# Designing a nanobody against CowN

The starting design is a 122-residue nanobody (VHH) with no dependable modelled position on its target, the nitrogen fixation sustaining protein CowN from Alphaproteobacteria. Every structure and binding outcome here is computed, not measured.

Target sequence: MNDQTPDRYVTFMGIACDTNADRLCEMLAARMAGNDSRWVAYFEKKLAENAQMGHDRLRFIGAQVNALMSFFEEEDDEAALALLWHIEHHCL

Starting nanobody: QVQLVESGGGSAQPGGSLRLSCAVSGSIDGPHLAGWFRQAPGKQRELVARISPGGDRTNYADSVKGRFTISRDNGWNTVYLQSNSLKPEDSAVYYCNVLTYNDGTEEVYRYWGQGTQVTVSS

The two are predicted to dock like this:
């Protein structure tokens, strides 16, 4: 099924890191949709800036950890908070 | 499998201090997000403080900022809440909480302690 046997990877956590970053950004987009929070305009701007610089999503998350934490706490999104801290500890 | 045991609760006078501890034991896969919540009779359980797995990032409810400090040990065995300048409105059962995220299942697992009573005289 999902058998992985890496015996030479120094950066195995790096592979999961990109997948987790994509998932967190999807969770961010879902919380922003139809939302009146002032954070929506903030993140739209920061996402656009990150994309314009050619930076990946993990770099976006690293630059925005405190803002993301504040937004997900305001939205009471515990799954996003847990994933955010997981990324911060393993990937940043 | 995971056990969280709070201690350090009790009675205090207004302006006093209590140090709450949460012992974390059992099978837990690596670092975890930890926090303290509280619940007064007739009220919803509310976040008091949360701390990152590395201990370097914290978040506090507005009602406790500047008075309460969350910390944890390097081995992830204990989470602390130093509760200073206590007020009668701080009276509640305080619960320790741990959240983990599993890469394979893409699910959050949440664990709670039994709670410890804090009572601040009016």
């Amino acid at each position: 099924m999902n058998d992985q046997t890496p015996d030479r990877y120094v950066t195995f956590m790096g592979i999961a890191c990109d997948t987790n970053a994509d998932r967190l950004c999807e969770m961010l987009a879902a919380r922003m949709a139809g939302n009146d929070s002032r954070w929506v305009a903030y993140f739209e701007k920061k996402l656009a800036e990150n994309a314009q610089m050619g930076h990946d999503r993990l770099r976006f998350i690293g630059a925005q950890v405190n803002a993301l934490m504040s937004f997900f706490e305001e939205e009471d999104d515990e799954a996003a908070l847990a994933l955010l801290w997981h990324i911060e500890h393993h990937c940043l | 499998q995971v056990q969280l045991v709070e201690s350090g609760g009790g009675s205090a006078q207004p302006g006093g201090s209590l140090r709450l501890s949460c012992a974390v034991s059992g099978s837990i896969d690596g670092p975890h997000l930890a926090g303290w919540f509280r619940q007064a009779p007739g009220k919803q359980r509310e976040l008091v403080a949360r701390i990152s797995p590395g201990g370097d990032r914290t978040n506090y409810a507005d009602s406790v900022k500047g008075r309460f400090t969350i910390s944890r040990d390097n081995g992830w065995n204990t989470v602390y809440l130093q509760s200073n300048s206590l007020k009668p409105e701080d009276s509640a059962v305080y619960y320790c909480n741990v959240l983990t995220y599993n890469d394979g299942t893409e699910e959050v697992y949440r664990y709670w302690g039994q709670g410890t009573q804090v009572t601040v005289s009016s």

Residues are numbered sequentially along each chain, without an antibody numbering scheme. Each round makes substitutions in the baseline, the best design so far. CDR1, CDR2 and CDR3 are the nanobody's binding loops.

## Round 1

Could you tell me whether the L33Y, Y101M and R110H variant loses or gains affinity relative to the baseline? It is predicted to lose affinity. CDR1 acquires an aromatic ring, while CDR3 gives up a ring at 101 and a firm positive charge at 110. Neither design docks reliably, so contacts cannot explain the loss, and the start remains the baseline.

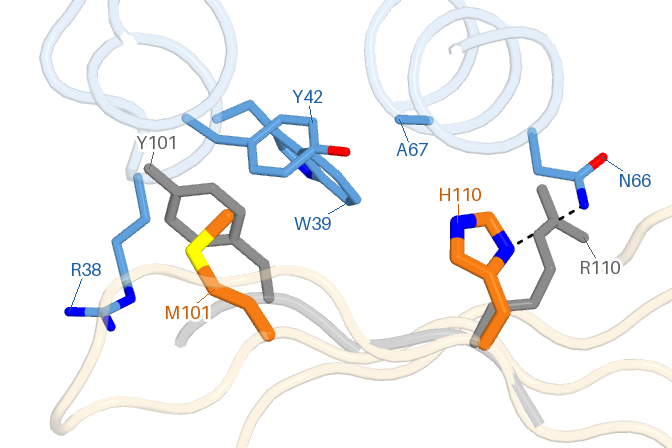
Y101M and R110H near the target's Trp39, Tyr42 and Asn66, with the binders overlaid, old side chains gray, new ones orange and target residues blue. Here and below, any dashes link polar atoms that lie close in one sampled model; the discussion ignores those that don't recur across predictions.

## Round 2

Does the R50S, L99I and Y101F variant hold the target more tightly? Seemingly not; its predicted grip loosens. CDR2 loses a long, charged side chain, and CDR3 has a leucine reshaped and a hydroxyl removed. The placement stays uncertain, and all three substitutions are dropped.

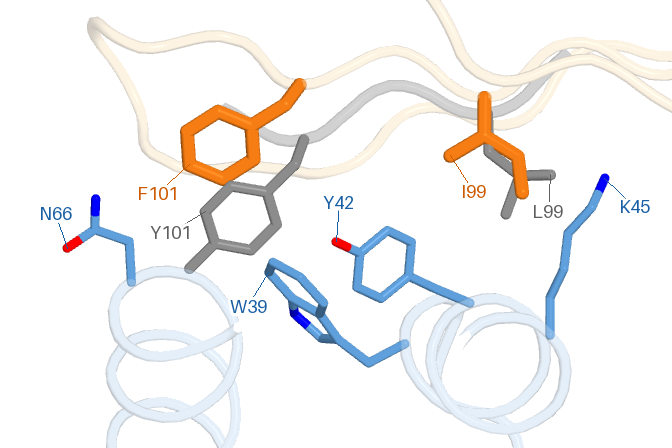
L99I and Y101F in overlay, with the target's Trp39, Tyr42 and Lys45.

## Round 3

In which direction do Y101M and D103N push binding? Downward, by prediction. A flexible chain replaces a CDR3 ring and a nearby acid becomes a neutral amide, but no trustworthy interface emerges to show why this hurts. Neither is kept.

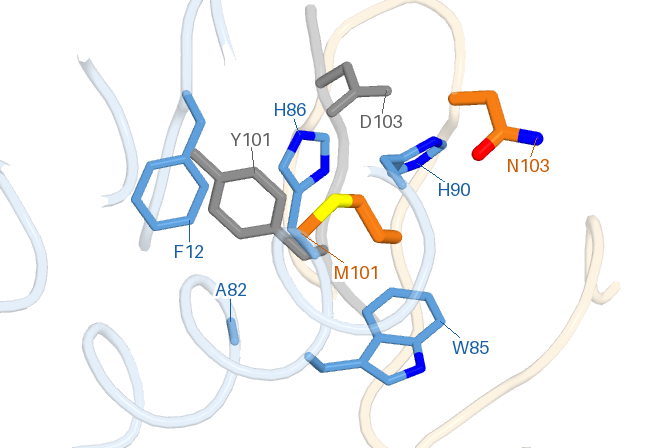
Y101M and D103N in overlay, with the target's Trp85, His86 and His90.

## Round 4

If I introduce R50Y and Y101E, what happens to binding? Computed binding decreases. Removing a positive charge from CDR2 and adding an acid to CDR3 makes the nanobody more negative. That might suit an acid-rich target poorly, though without a settled pose this is a guess. The baseline stands.

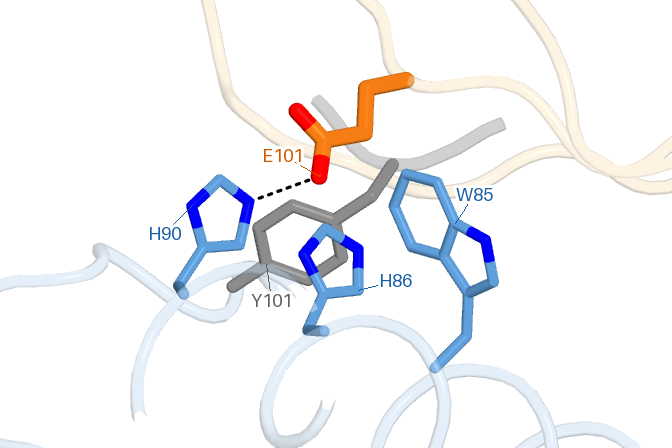
Y101E in overlay, with the target's Trp85, His86 and His90.

## Round 5

Is affinity lost or gained with Y101E and D103T? The prediction is a loss. The pair effectively moves an acid two places along CDR3 at the cost of an aromatic ring. Docking remains unresolved, and the variant is discarded.

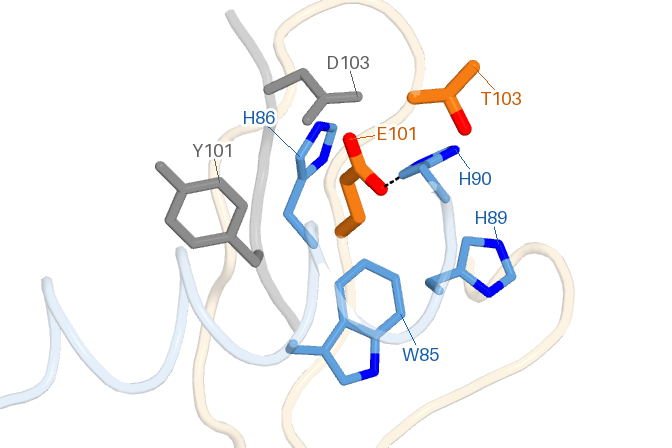
Y101E and D103T in overlay, with the target's Trp85, His86 and His89.

## Round 6

Do S52H, N59R and Y101D tighten the nanobody's hold? Apparently not; the modelled hold weakens. CDR2 gains larger side chains and CDR3 a short acid, again without a credible pose. Every variant with an acid at 101 has fared worse, but always alongside other changes. None of these carries forward.

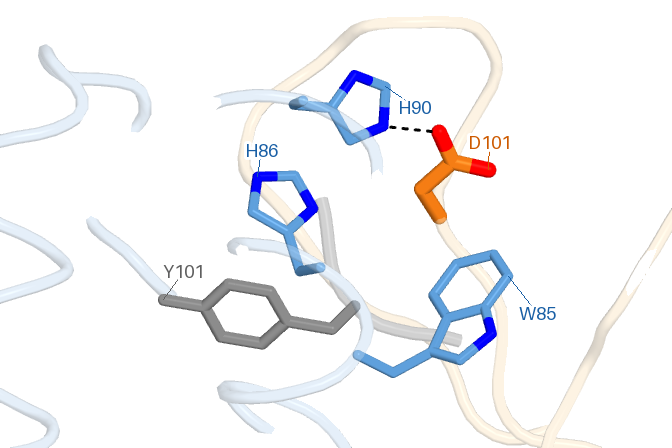
Y101D in overlay, with the target's Trp85, His86 and His90.

## Round 7

Which way does R50S alone move binding? Predicted binding goes down. This isolates the binder's Arg50 and suggests that its charge or reach in CDR2 is useful, although neither model reliably shows a partner for it. Arginine stays.

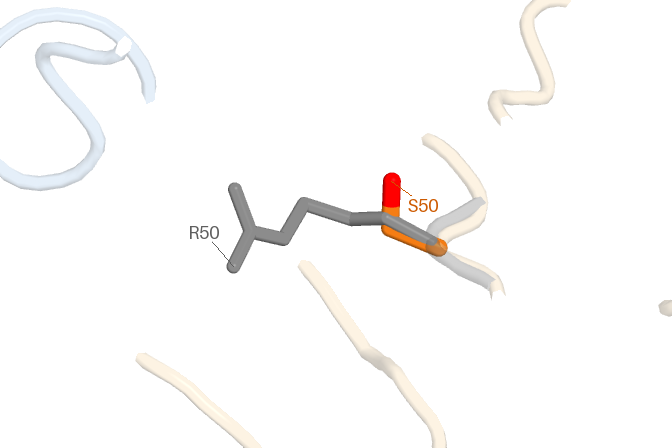
R50S in overlay, with no target residue close enough to draw.

## Round 8

Suppose I make H32N and R110N: what happens to binding? It is expected to stay about the same. Contacts can now be read: Asn110 in CDR3 hydrogen-bonds to the target's Glu78, while Asn32 in CDR1 finds no consistent partner. A describable contact need not mean a better design, and the start remains the baseline.

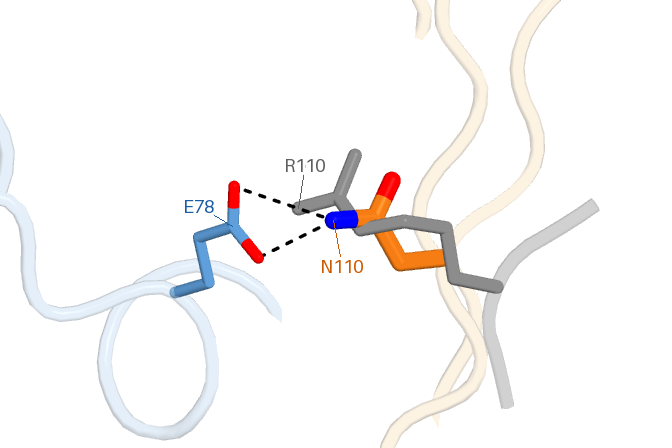
R110N with the target's Glu78.

## Round 9

Does the L99N variant lose or gain affinity? It loses predicted affinity. Asparagine is close to leucine in size but polar, so this CDR3 position may prefer a hydrophobic side chain. With both poses uncertain, contacts cannot confirm that. Leu99 is retained.

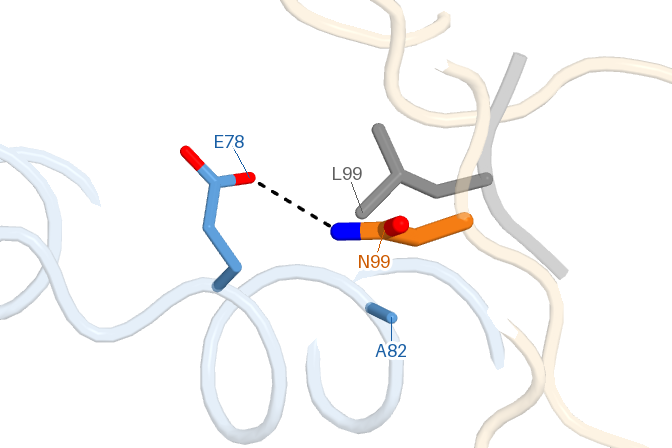
L99N with the target's Glu78 and Ala82.

## Round 10

Does the Y101W variant hold on more tightly? Seemingly yes, and the predicted gain is large. Where the tyrosine design had no settled placement, Trp101 in CDR3 lies against the target's Arg23, Leu83 and His86 and hydrogen-bonds to Asn20.

Tryptophan offers a broad double ring together with a hydrogen-bond donor. It plausibly spans these target helices in a way that tyrosine, phenylalanine, methionine and the acids cannot. This single substitution gives the new baseline.

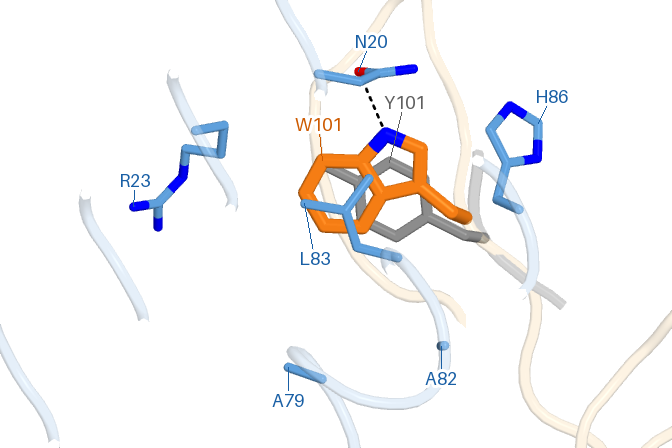
Y101W with the target's Asn20, Arg23, Leu83 and His86.

## Round 11

In which direction do P31M and G54R push binding? Upward, in the model. In CDR1, Pro31 touched the target's His89, and Met31 reaches Trp85 as well. In CDR2, Gly54 had no lasting contact, whereas Arg54 rests on Trp85 and forms a salt bridge with Glu88. The binder's Glu106 also gains a backbone hydrogen bond to the target's Arg23.

Arginine's long stem and charged tip seem suited to a ring beside an acid, but neither substitution is isolated. Both enter the baseline.

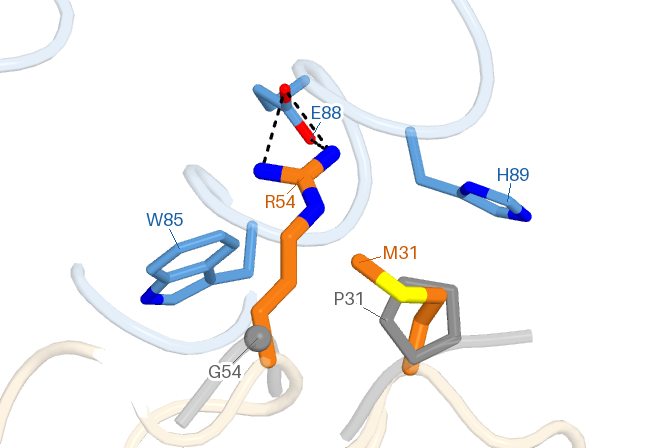
P31M and G54R with the target's Trp85, Glu88 and His89.

## Round 12

What happens to binding if I introduce R57Y and E106I? Predicted binding falls sharply, and the pose becomes unreliable. Arg57 in CDR2 lay against the target's Met69 and Trp85, hydrogen-bonded to Ser70 and paired with Glu73. Tyrosine cannot supply that salt bridge. Glu106 in CDR3 made a backbone bond to the target's Arg23, which depends less directly on the side chain. Position 57 is the likelier culprit, and both substitutions are rejected.

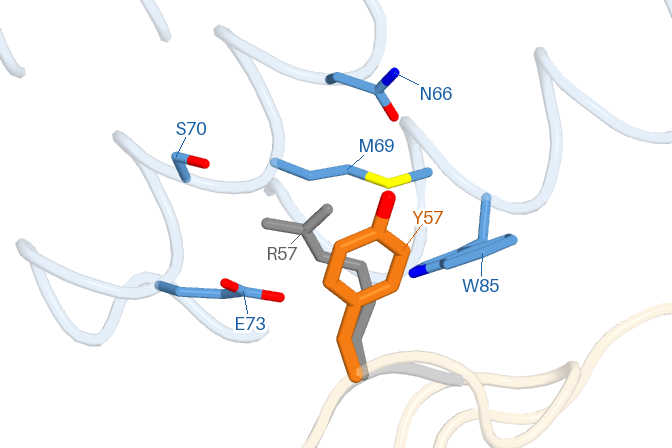
R57Y in overlay, with the target's Met69, Ser70, Glu73 and Trp85.

## Round 13

Could you tell me whether R57T alone loses or gains affinity? It is predicted to lose a great deal. Thr57 only grazes the target's Met69, giving up arginine's contacts with Ser70, Glu73 and Trp85. The binder's Arg50 picks up a salt bridge to Glu73, but Arg54 slips off Trp85 and the backbone bond from Glu106 disappears. Length and positive charge together appear to matter at 57, so arginine stays.

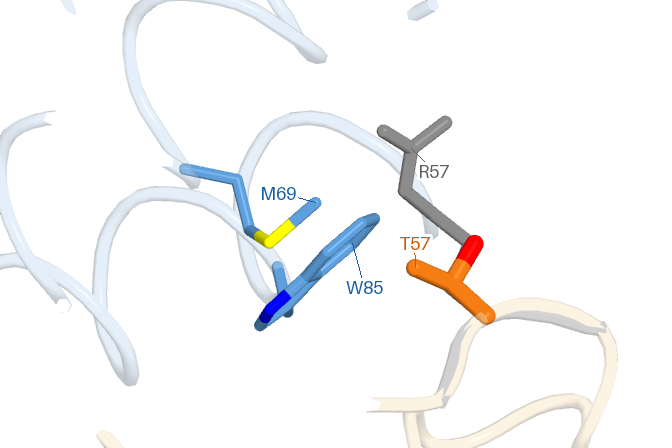
R57T in overlay, with the target's Met69 and Trp85.

## Round 14

Does R57T combined with N59R grip better than the baseline? Seemingly not; the computed grip is far looser. In CDR2, Asn59 rested on the target's Glu73, and Arg59 instead pairs with Asp76. The binder's Arg50 again reaches Glu73, while Thr57 just brushes Met69. Nearby salt bridges apparently cannot replace the mix of packing and polar bonds that Arg57 provides. The baseline is unchanged.

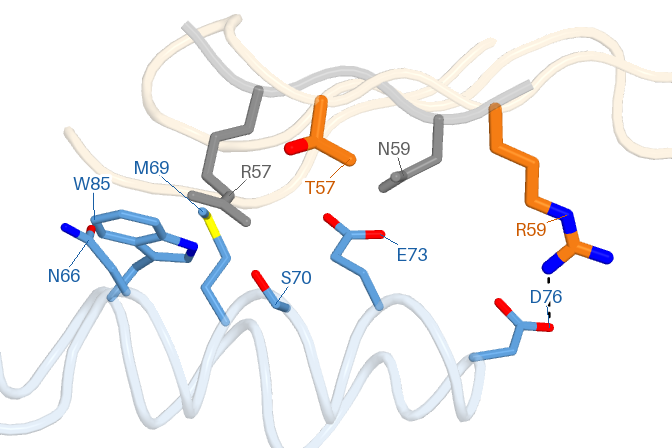
R57T and N59R with the target's Met69, Glu73, Asp76 and Trp85.

## Round 15

Which way does V108T push binding? Nowhere much; the prediction stays put. Threonine has nearly valine's shape, and both sit against the target's Ala79 from CDR3. The binder's Leu33 and Leu99 gain contact with Ala82, and Arg57 packs more against Glu73, without a net benefit. A hydroxyl seems tolerable here, but Val108 is kept.

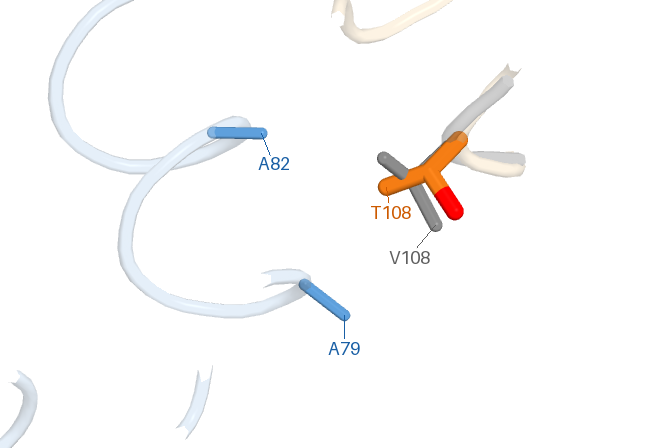
V108T with the target's Ala79 and Ala82.

## Round 16

If I introduce M31L and S52L, what happens to binding? Modelled binding drops steeply. Leu31 loses methionine's contacts with the target's Trp85 and His89. In CDR2, the small Ser52 fitted against Trp85, whereas Leu52 meets Leu81 instead. The binder's His32 moves onto Trp85, and Asn59 swaps packing on Glu73 for a hydrogen bond. Extra bulk at 52 may disturb the fit around the target's tryptophan, though either substitution could be responsible. Both are dropped.

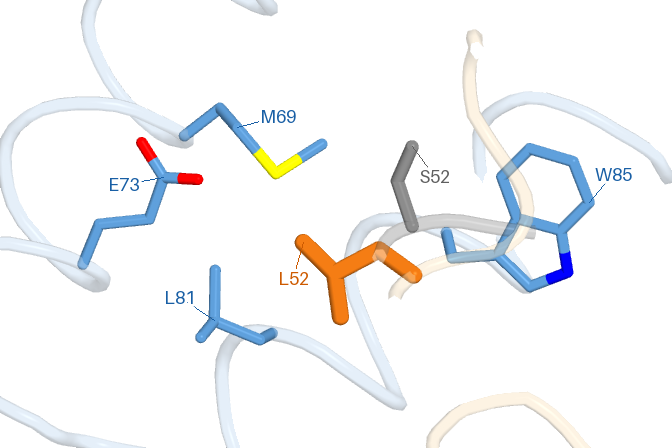
S52L with the target's Leu81 and Trp85.

## Round 17

Is affinity lost or gained with D29P, M31P and R50I? A large loss is predicted, and the docking becomes uncertain. In CDR1, Asp29 only skimmed the target's His90, and Met31 covered Trp85 and His89. Arg50 formed salt bridges with the target's Asp76 and Glu78 and lay against Glu78 and Leu81.

Isoleucine cannot pair with acids, so R50I is a plausible cause, consistent with round 7. The two prolines could also constrain CDR1. The baseline stands.

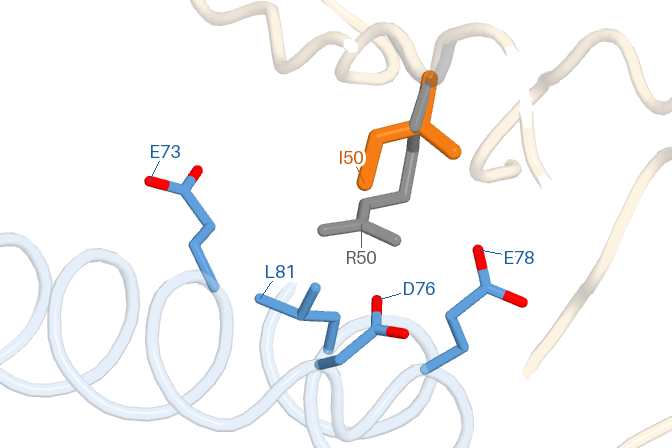
R50I in overlay, with the target's Asp76, Glu78 and Leu81.

## Round 18

Does the M31P, H32Y and R110H variant hold on more tightly? Seemingly yes; predicted binding improves. The restored Pro31 meets the target's His86 and His89, where methionine met Trp85 and His89. Neither histidine nor tyrosine at 32 makes a steady contact. His110 hydrogen-bonds to the target's Glu78 in place of arginine's salt bridge.

The pose shifts: the binder's Leu33 gains Trp85, Trp101 and Val108 gain Ala82, and Trp101 gives up its bond to Asn20. Better seating along this target helix may explain the gain, but no single substitution can claim it. All three join the baseline.

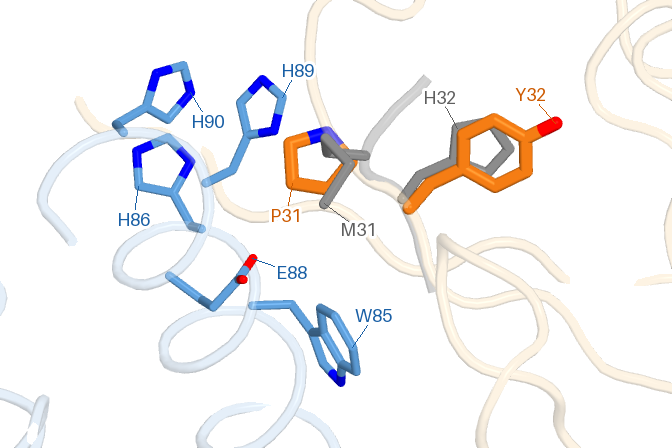
M31P and H32Y with the target's Trp85, His86 and His89.

## Round 19

In which direction do V108T and H110N push binding? Far downward, by prediction. The local contacts do not explain it: Thr108 still touches the target's Ala79 and Ala82, and Asn110 still bonds to Glu78. Farther away, the binder's Arg50 loses its salt bridge to Asp76 and its packing on Glu78, and Arg54 leaves Trp85. Small CDR3 changes may therefore unsettle CDR2, even though V108T was neutral in an earlier baseline. Neither is kept.

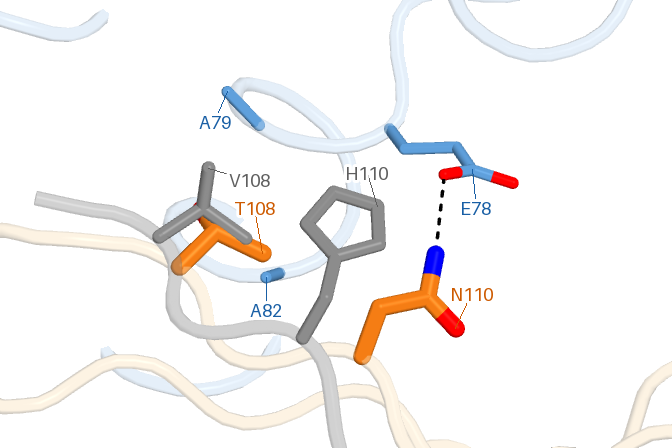
V108T and H110N with the target's Glu78, Ala79 and Ala82.

## What the target wants

The best design comes from round 18 and differs from the start by H32Y, G54R, Y101W and R110H. It has a confidently modelled interface and far better predicted binding.

Final nanobody: QVQLVESGGGSAQPGGSLRLSCAVSGSIDGPYLAGWFRQAPGKQRELVARISPRGDRTNYADSVKGRFTISRDNGWNTVYLQSNSLKPEDSAVYYCNVLTWNDGTEEVYHYWGQGTQVTVSS

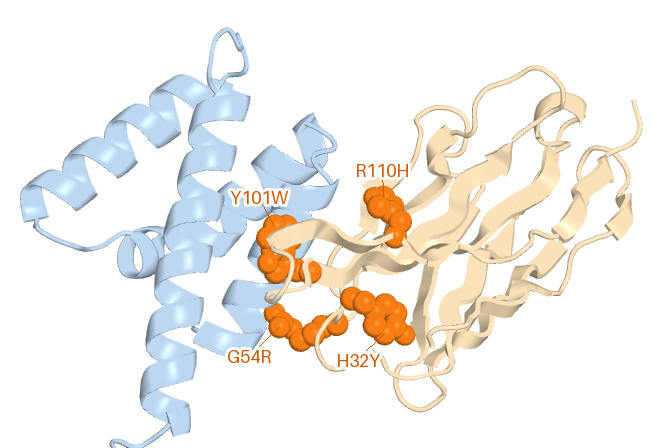
The final complex, with the target pale blue, the binder pale orange and side chains that differ from the start as orange spheres.

The predictions favor tryptophan at binder position 101, covering the target's Met27, Ala82, Leu83 and His86. Beside it, Asp103 hydrogen-bonds to the target's Asn20 and His86.

They also favor long, positive side chains in CDR2: Arg50 for the target's Asp76 and Glu78, Arg57 for Glu73 and Ser70, and Arg54 for Glu88. The target's Trp85 is a hub, surrounded by the binder's Leu33, Ser52, Pro53, Arg54 and Arg57. Compact hydrophobic residues complete the fit, with the binder's Pro31 on His86 and His89, Leu99 on Glu78, and Val108 on Ala79 and Ala82. His110 supplies a hydrogen bond to the target's Glu78.

The clearest changes to avoid are shortening Arg50 or Arg57 and making Leu99 polar. Acids at 101, bulk at 52 and the combination of Thr108 with Asn110 also appear unfavorable, though that evidence comes only from variants carrying several substitutions.